# Side-chain replacements in a nanobody against a helicase

The starting design is a 121-residue nanobody (VHH), modelled with all three of its CDR loops against a helicase, of which the target sequence may be a single domain.

Target sequence: MSRPFARNRASDARQLARLIRTGTKRTLKAARALREICEAYGVHLPELRVRQGRITLGACRVDDAVRLARLLGAPSPGPDVPDADAVRDLLVQAFSAATGGGTLDVSVREKASDVVELGALDARAARRLIGALRF

Starting nanobody: ELQLVESGGGLVQAGGSLTVSCAASGFTFSDYNMGWSRQAPGKERELVAGITFLGIARYADTVKGRFTISRDNAKNTLYLQMNSLKPEDTAMYYCARINGGLGAGLKSAYWGQGTQVTVSG

Computed backbone of the complex, before any changes:
């Protein structure tokens, strides 16, 4: 029995493995750069890690989320300490403006009014965030 | 009314030092990321140094290690200390209020009239 359109499955597997390795290296490089710039600006993201090809930012304190938003050009939230819902909106808007329409999935924990969850980024979104923070 | 007034430019020999200043008024200075841009004849304006509202500085590679940006929020004043000056640093230097993160650069900025720095030798 001939297979006139049969593909070389070993060659396809090797190509896929190379693409996965390349994507992993780019993600690790972006995560290191993002960690470095956040440390340089005093933005504490203690749960930042790479998981399954993405950069999970984890939770941070409201103060750090405000600082990040302000570093992206967001307006001062005023003299009162903003609640976590207001900080979520501020950061989402600042991230979108700074990254040309990028999406950051920020959420607020029901019982933790001083913490926000920042979600995750792929390497491209992380590089856009890094580019918005530094020239 | 928003004003950015640069001063302190002048003629200096290569290898010399010079500090330029920017007096800001008409806005809450401490809320904004600030920067210095420059424009040499026949060249596009470029941001050479930026400083966040928190006072954290970043520099273009061409001036890193030689230039220092600083701010005094109590005096609404921005500074650029320029050391080891080269003829290639000859340009009009502009104070910039950056309306965004430092990565926005001059795309969203306001600037003053500038102060001329000329490096001879």
């Amino acid at each position: 029995m001939s297979r006139p359109f049969a593909r070389n499955r070993a060659s396809d597997a090797r190509q896929l493995a190379r693409l996965i390795r390349t994507g992993t290296k780019r993600t690790l490089k972006a995560a290191r750069a993002l960690r470095e710039i956040c440390e340089a600006y005093g933005v504490h993201l203690p749960e930042l890690r790479v998981r399954q090809g993405r950069i999970t930012l984890g939770a941070c304190r409201v103060d750090d989320a405000v600082r990040l938003a302000r570093l992206l050009g967001a307006p001062s939230p005023g003299p009162d300490v903003p609640d976590a819902d207001a900080v979520r909106d501020l950061l989402v808007q600042a991230f979108s403006a700074a990254t040309g329409g990028g999406t950051l999935d920020v959420s607020v924990r029901e019982k933790a009014s001083d913490v926000v969850e920042l979600g995750a980024l792929d390497a491209r979104a992380a590089r856009r965030l890094i580019g918005a923070l530094r020239f | 009314e928003l004003q950015l007034v640069e001063s302190g430019g002048g003629l200096v020999q290569a290898g010399g030092s010079l500090t330029v200043s920017c007096a800001a008024s008409g806005f809450t200075f401490s809320d904004y990321n600030m920067g210095w841009s420059r424009q040499a004849p026949g060249k596009e304006r470029e941001l050479v140094a930026g400083i966040t509202f928190l006072g954290i500085a970043r520099y273009a590679d061409t001036v890193k290690g030689r230039f220092t940006i600083s701010r005094d929020n109590a005096k609404n004043t921005l500074y650029l200390q320029m050391n080891s000056l080269k003829p290639e640093d000859t340009a009009m230097y502009y104070c910039a209020r950056i309306n965004g993160g430092l990565g926005a650069g001059l795309k969203s900025a306001y600037w003053g009239q500038g102060t001329q720095v000329t490096v001879s030798g």

Residues are numbered sequentially along each chain, not by an antibody scheme. All structures and outcomes here are computed, reflecting how a model judges each variant's interface, and none is measured.

In CDR1, D31 forms a salt bridge with target R70. In CDR2, T52, F53, L54 and I56 cover a helical patch made of target Y41, R67, R70 and L71. Binder R58 lies against target Y41, R134 and F135, and framework L47 also meets that phenylalanine. In CDR3, G101 and G103 hydrogen-bond, backbone to backbone, with target L72 and A132 respectively.

Each step makes one replacement in the working design, the best-ranked variant so far, and is compared with it.

## G103→E

What happens when glutamate replaces this CDR3 glycine? The variant ranks far worse. G103 bonds to the backbone of target A132, whereas with E103 the model cannot place the nanobody reliably. Either bulk or charge could be responsible, and glycine stays.

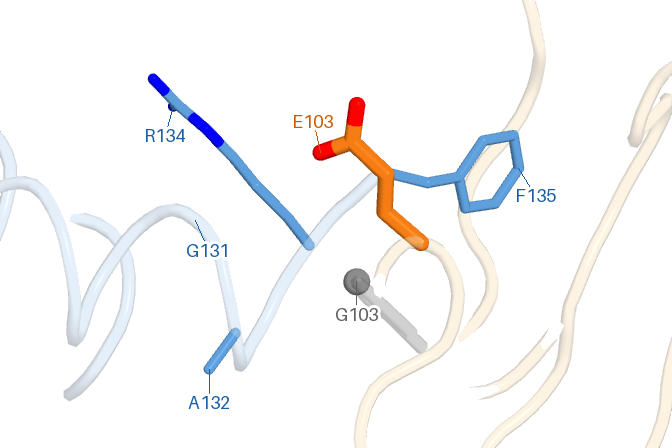
G103→E laid onto the earlier design's pose, with the old residue in gray, the new side chain in orange and target G131, A132, R134 and F135 in blue. Each close-up shows one of several predicted models, with close polar atoms joined by dashes; the text goes by what most predictions agree on, which may be fewer bonds.

## G101→W

How does tryptophan fare at position 101 of CDR3? It comes out far behind in the prediction and is dropped. Glycine makes a main-chain hydrogen bond with target L72, but the tryptophan variant has no dependable placement. The large ring probably prevents the two backbones from approaching.

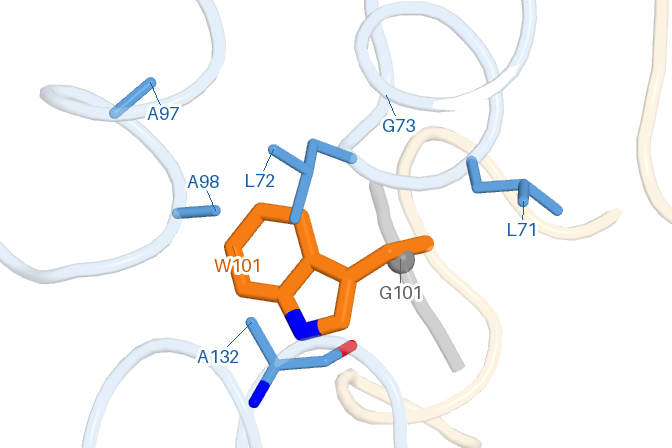
G101→W with target L71, L72, G73 and A132.

## G103→A

What about alanine at position 103? This too ranks far worse, so G103 remains. The arrangement that includes the bond to target A132 gives way to an uncertain complex. Since only a methyl group is added, the site appears to need either glycine's tiny size or its unusual freedom of backbone angles.

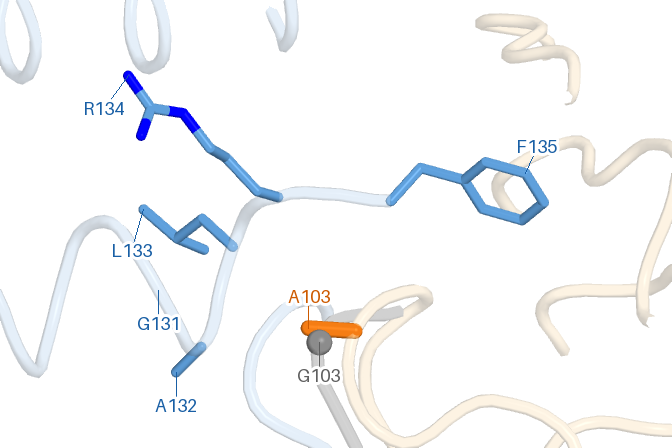
G103→A beside target residues G131 through F135.

## T52→V

Does valine in place of this CDR2 threonine matter? It comes out ahead in the prediction, and V52 joins the working design. Both residues rest against target Y41 and L71, while binder L102 gains a contact with target F135. Valine has threonine's branched shape with a methyl in place of the hydroxyl, which plausibly suits these largely nonpolar neighbours.

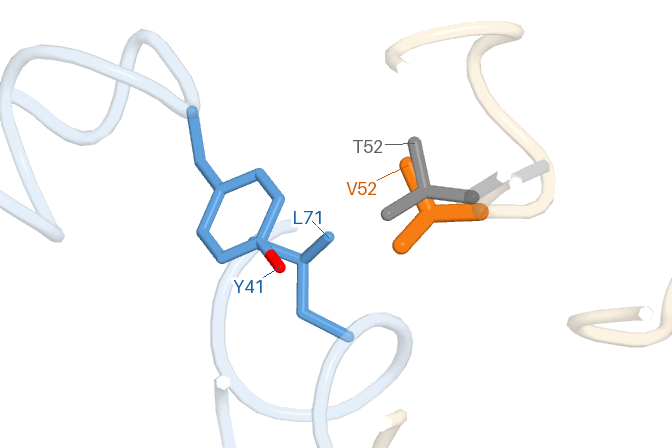
T52→V with target Y41 and L71.

## F53→G

What follows when CDR2's F53 becomes glycine? The design ranks worse, and phenylalanine is kept. Its ring lies against target R70 and L71, whereas glycine only grazes R70. CDR1 contacts also shift: S30 gains a backbone hydrogen bond to target R70, and D31 trades its salt bridge for contacts with target P75 and S76. Binder V52 loses target Y41. The new contacts apparently cannot make up for the lost packing.

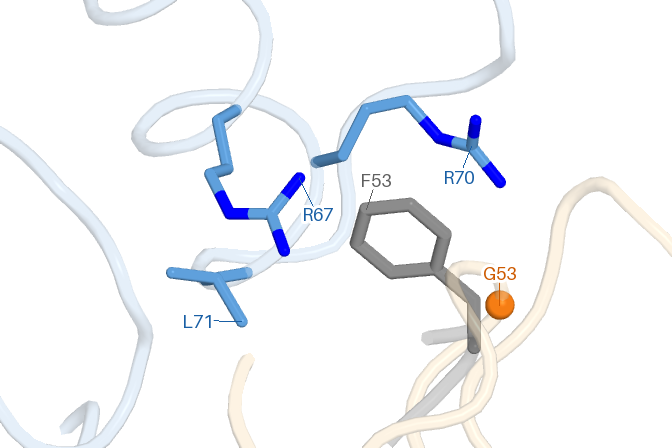
F53→G with target R67, R70 and L71.

## R58→I

How does isoleucine compare with arginine at position 58 of CDR2? It falls far behind in the prediction, so R58 stays. Arginine contacts target Y41, R134 and F135, despite sharing R134's positive charge. Isoleucine removes that like-charge pairing, yet the model finds no convincing fit. Arginine's reach and its ability to lie along aromatic rings may matter more than any repulsion.

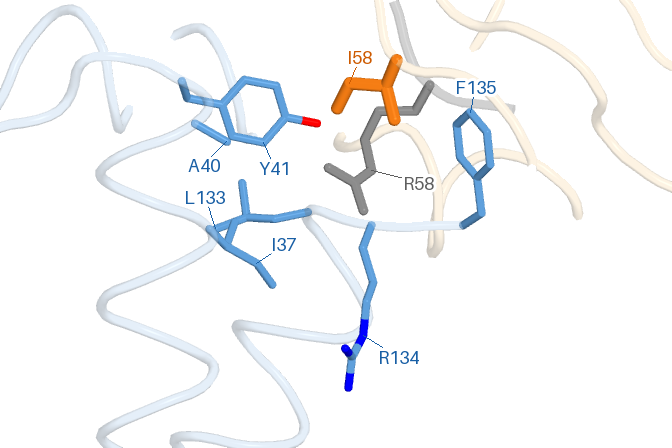
R58→I with target A40, Y41, R134 and F135.

## G103→F

What does an aromatic ring do at position 103? The phenylalanine variant ranks far worse and is set aside. In the working design, G103 bonds to the backbones of both target A132 and R134. With F103 the docking is uncertain, consistent with a site too tight for a side chain.

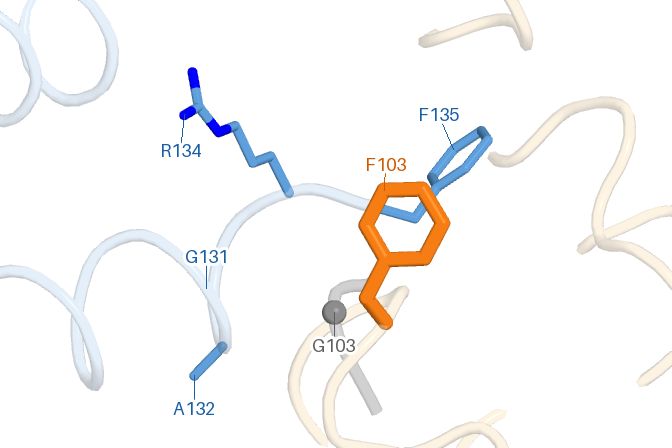
G103→F superimposed on the earlier design's pose, with target G131, A132, R134 and F135.

## G50→R

How does the design respond to arginine at position 50 of CDR2? It drops far behind in the prediction, and glycine is retained. G50 only brushes target F135, and the arginine variant cannot be positioned with confidence. A long, charged side chain may have nowhere to go here, even though glycine makes little contact.

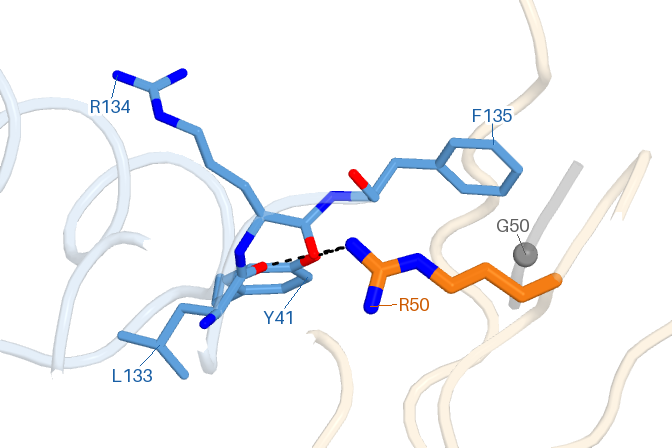
G50→R with target Y41, L133, R134 and F135.

## Y59→D

What comes of exchanging this CDR2 tyrosine for aspartate? The variant ranks worse, leaving Y59 in place. Either residue makes only glancing contact with target F135. Nearby, binder A60 gains contact with F135 while binder R58 loses its packing against target R134, so the cost may be indirect.

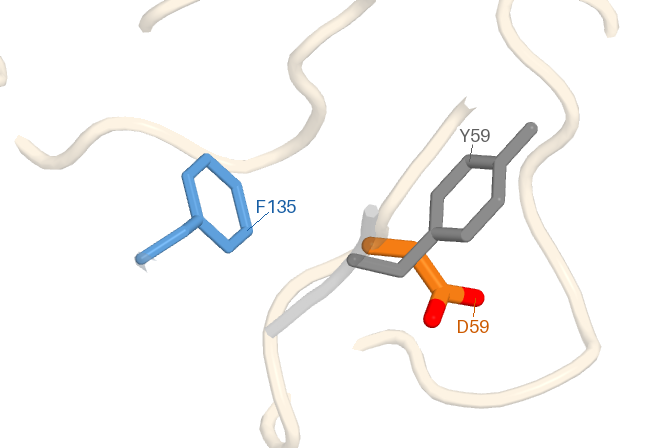
Y59→D with target F135.

## L102→I

Does it matter whether CDR3 carries leucine or isoleucine here? The two rank about the same, and the working design keeps leucine. Both bond to the backbone of target A132 and lean on F135. Isoleucine also reaches target R134, but binder R58 loses target F135 and binder G103 loses its bond to R134. The gain and losses may roughly cancel.

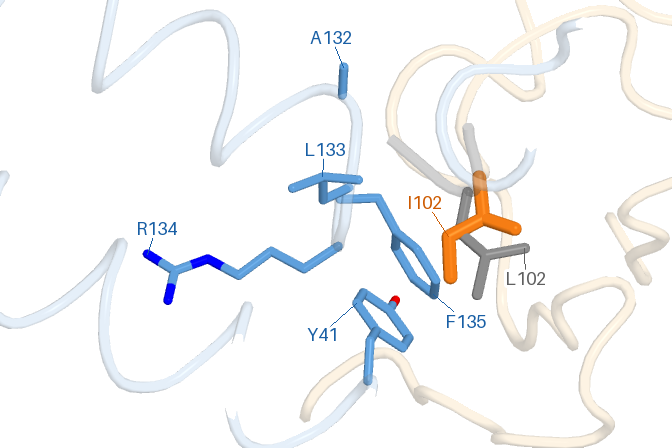
L102→I with target Y41, A132, R134 and F135.

## G100→D

Where does aspartate at position 100 of CDR3 leave the design? It lands far behind in the prediction and is not carried forward. G100 skims target L71, L72 and G73, while D100 yields no trustworthy complex. Crowding, a changed loop shape or an unpaired charge could each contribute.

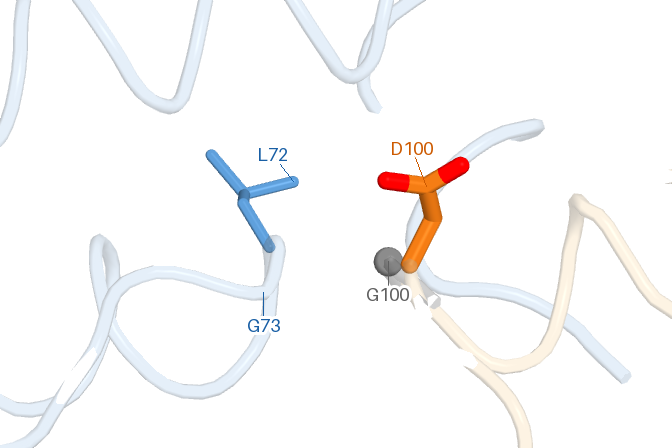
G100→D with target L72 and G73.

## L102→Y

And tyrosine at position 102? It ranks far worse, so leucine stays. L102 supplies a backbone bond to target A132 and nonpolar contact with F135, but with tyrosine the nanobody's placement becomes doubtful. Since isoleucine is tolerated, the space seems to suit a medium aliphatic side chain better than a longer ring with a polar tip.

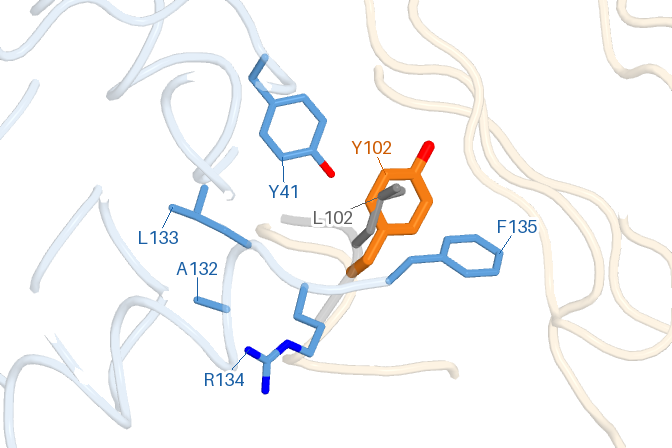
L102→Y with target Y41, A132, R134 and F135.

## G100→L

How does leucine do at position 100? It comes out far behind in the prediction, and G100 remains. Leucine makes only marginal contact with target L72, G73 and A97, and binder N33 loses its hydrogen bond to the backbone of target L71. With both a charged and a nonpolar replacement disfavored, glycine's size or flexibility is probably what counts.

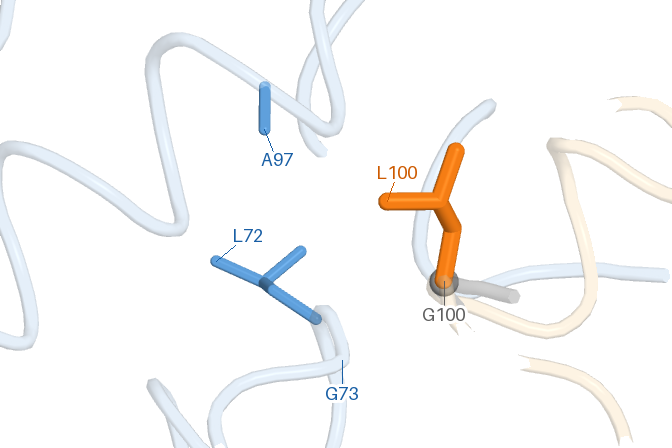
G100→L with target L72, G73 and A97.

## G103→T

What is the effect of a small polar residue, threonine, at position 103? The variant ranks far worse and is discarded. Glycine's backbone bonds to target A132 and R134 give way to an unreliable fit. Glutamate, alanine, phenylalanine and threonine differ widely in chemistry, which points to the loss of glycine itself as the cause.

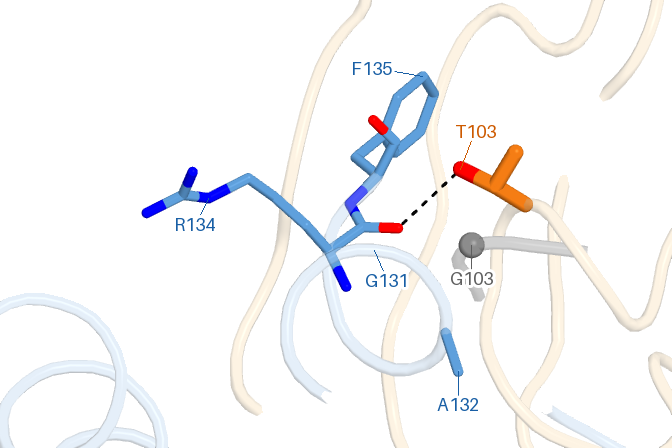
G103→T with target G131, A132, R134 and F135.

## G105→L

What happens when leucine replaces the CDR3 glycine at 105? The design ranks better, and L105 is carried forward. G105 has no consistent contact with the target, whereas leucine reaches target F135. Extra nonpolar contact with that ring is a likely reason, and it comes without giving up a glycine that touches the target.

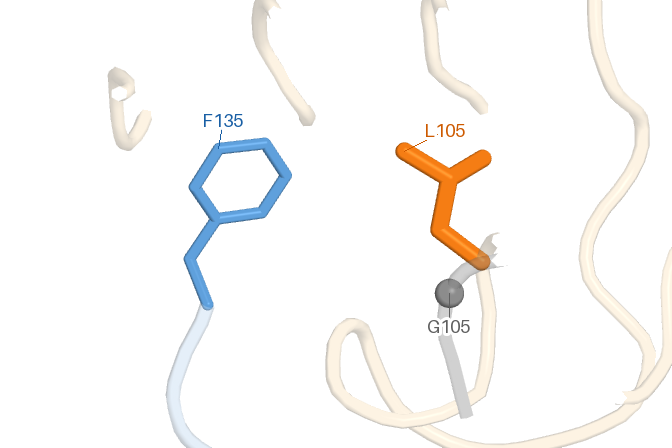
G105→L with target F135.

## F53→E

How does glutamate fare at position 53? It trails far behind in the prediction, so F53 stays. Glutamate forms a salt bridge with target R70 in place of the ring's packing against R70 and L71. Binder D31 loses its own bridge to R70, N33 its bond to target L71, and V52 its contact with target Y41. Although neighbours gain contacts with target R67, R70 and P75, the result suggests, as glycine does here, that the ring's packing is hard to replace.

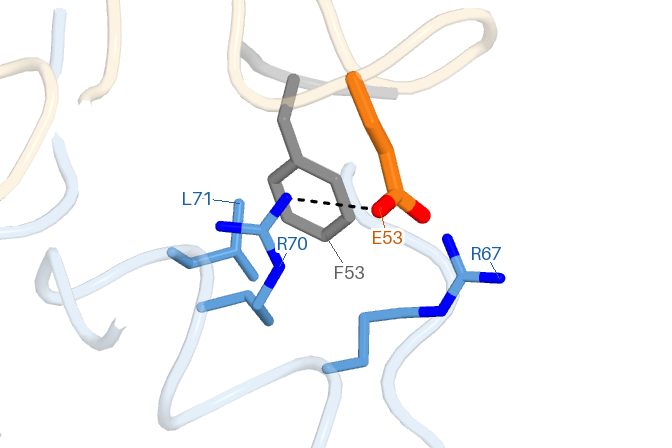
F53→E with target R67, R70 and L71.

## K107→T

Does threonine in place of this CDR3 lysine change the ranking? The prediction is essentially level, and K107 is kept. Neither residue holds a lasting contact with the target, which probably explains why the position is indifferent to this replacement.

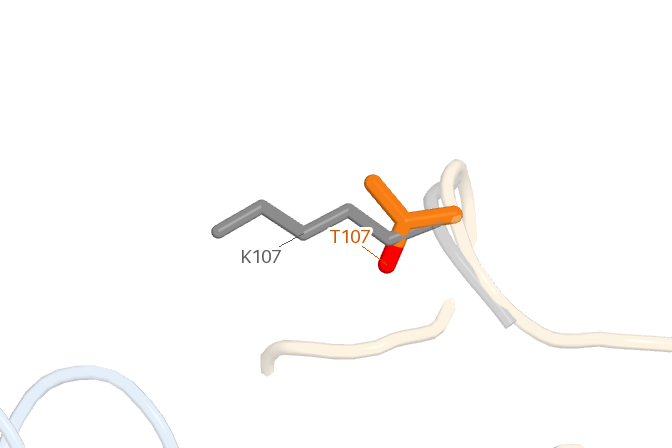
K107→T, with no target residue near enough to be drawn.

## L54→D

What does aspartate do at position 54 of CDR2? It comes out ahead in the prediction and enters the working design. Leucine rests against target R67, while aspartate forms a salt bridge with it. Binder S30 also gains a backbone hydrogen bond to target R70, and binder D31 meets target P75 and bonds to the backbone of S76. Those CDR1 contacts also arise with F53→G, which ranks worse, so the new charge pair is the more plausible explanation.

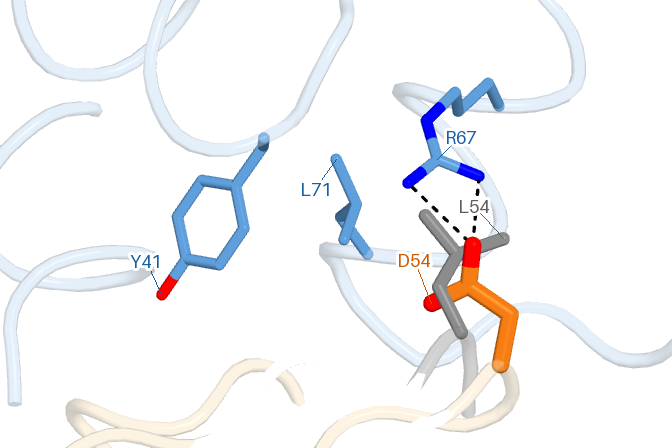
L54→D with target Y41, R67 and L71.

## The design with T52→V, G105→L and L54→D

The best design overall carries these three replacements. It ranks far better than the start, and its interface is predicted with confidence.

Final nanobody: ELQLVESGGGLVQAGGSLTVSCAASGFTFSDYNMGWSRQAPGKERELVAGIVFDGIARYADTVKGRFTISRDNAKNTLYLQMNSLKPEDTAMYYCARINGGLGALLKSAYWGQGTQVTVSG

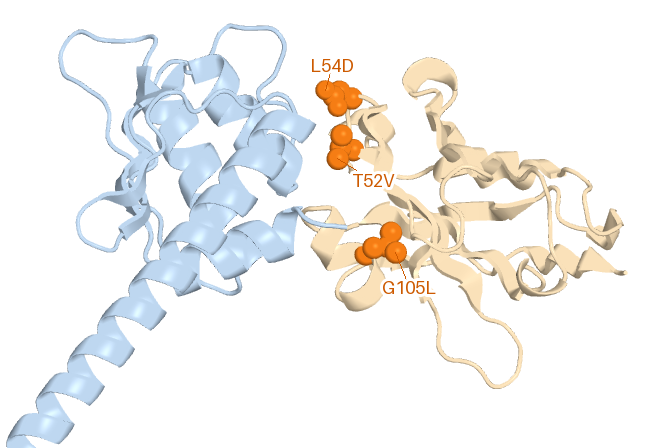
The whole final complex, with the target in pale blue, the binder in pale orange and the side chains from T52→V, L54→D and G105→L as orange spheres.

## What this target wants from a binder

On the target's helical patch, the predictions favor nonpolar packing beside one well-placed charge. Binder V52 and the ring of F53 cover target L71, with F53 also against R70. Binder I56 meets target Y41, and acidic D54 pairs with target R67. In CDR1, S30, D31 and N33 add hydrogen bonds to target R70, S76 and L71 respectively.

Around target F135, the favored design has binder L47, the long side chain of R58, and leucine at 102, where isoleucine does about as well. Leucine is also preferred to glycine at binder position 105, though its contact with F135 is not among those seen in the final model.

Along the backbone of target L72, A132 and R134, the predictions favor main-chain hydrogen bonds from binder residues 101 to 103, with glycine at 100, 101 and 103. Every replacement tried at those glycines ranks far worse. The predictions also argue against arginine at binder position 50, isoleucine at 58, aspartate at 59, tyrosine at 102, and giving up the ring at 53, even for a salt bridge.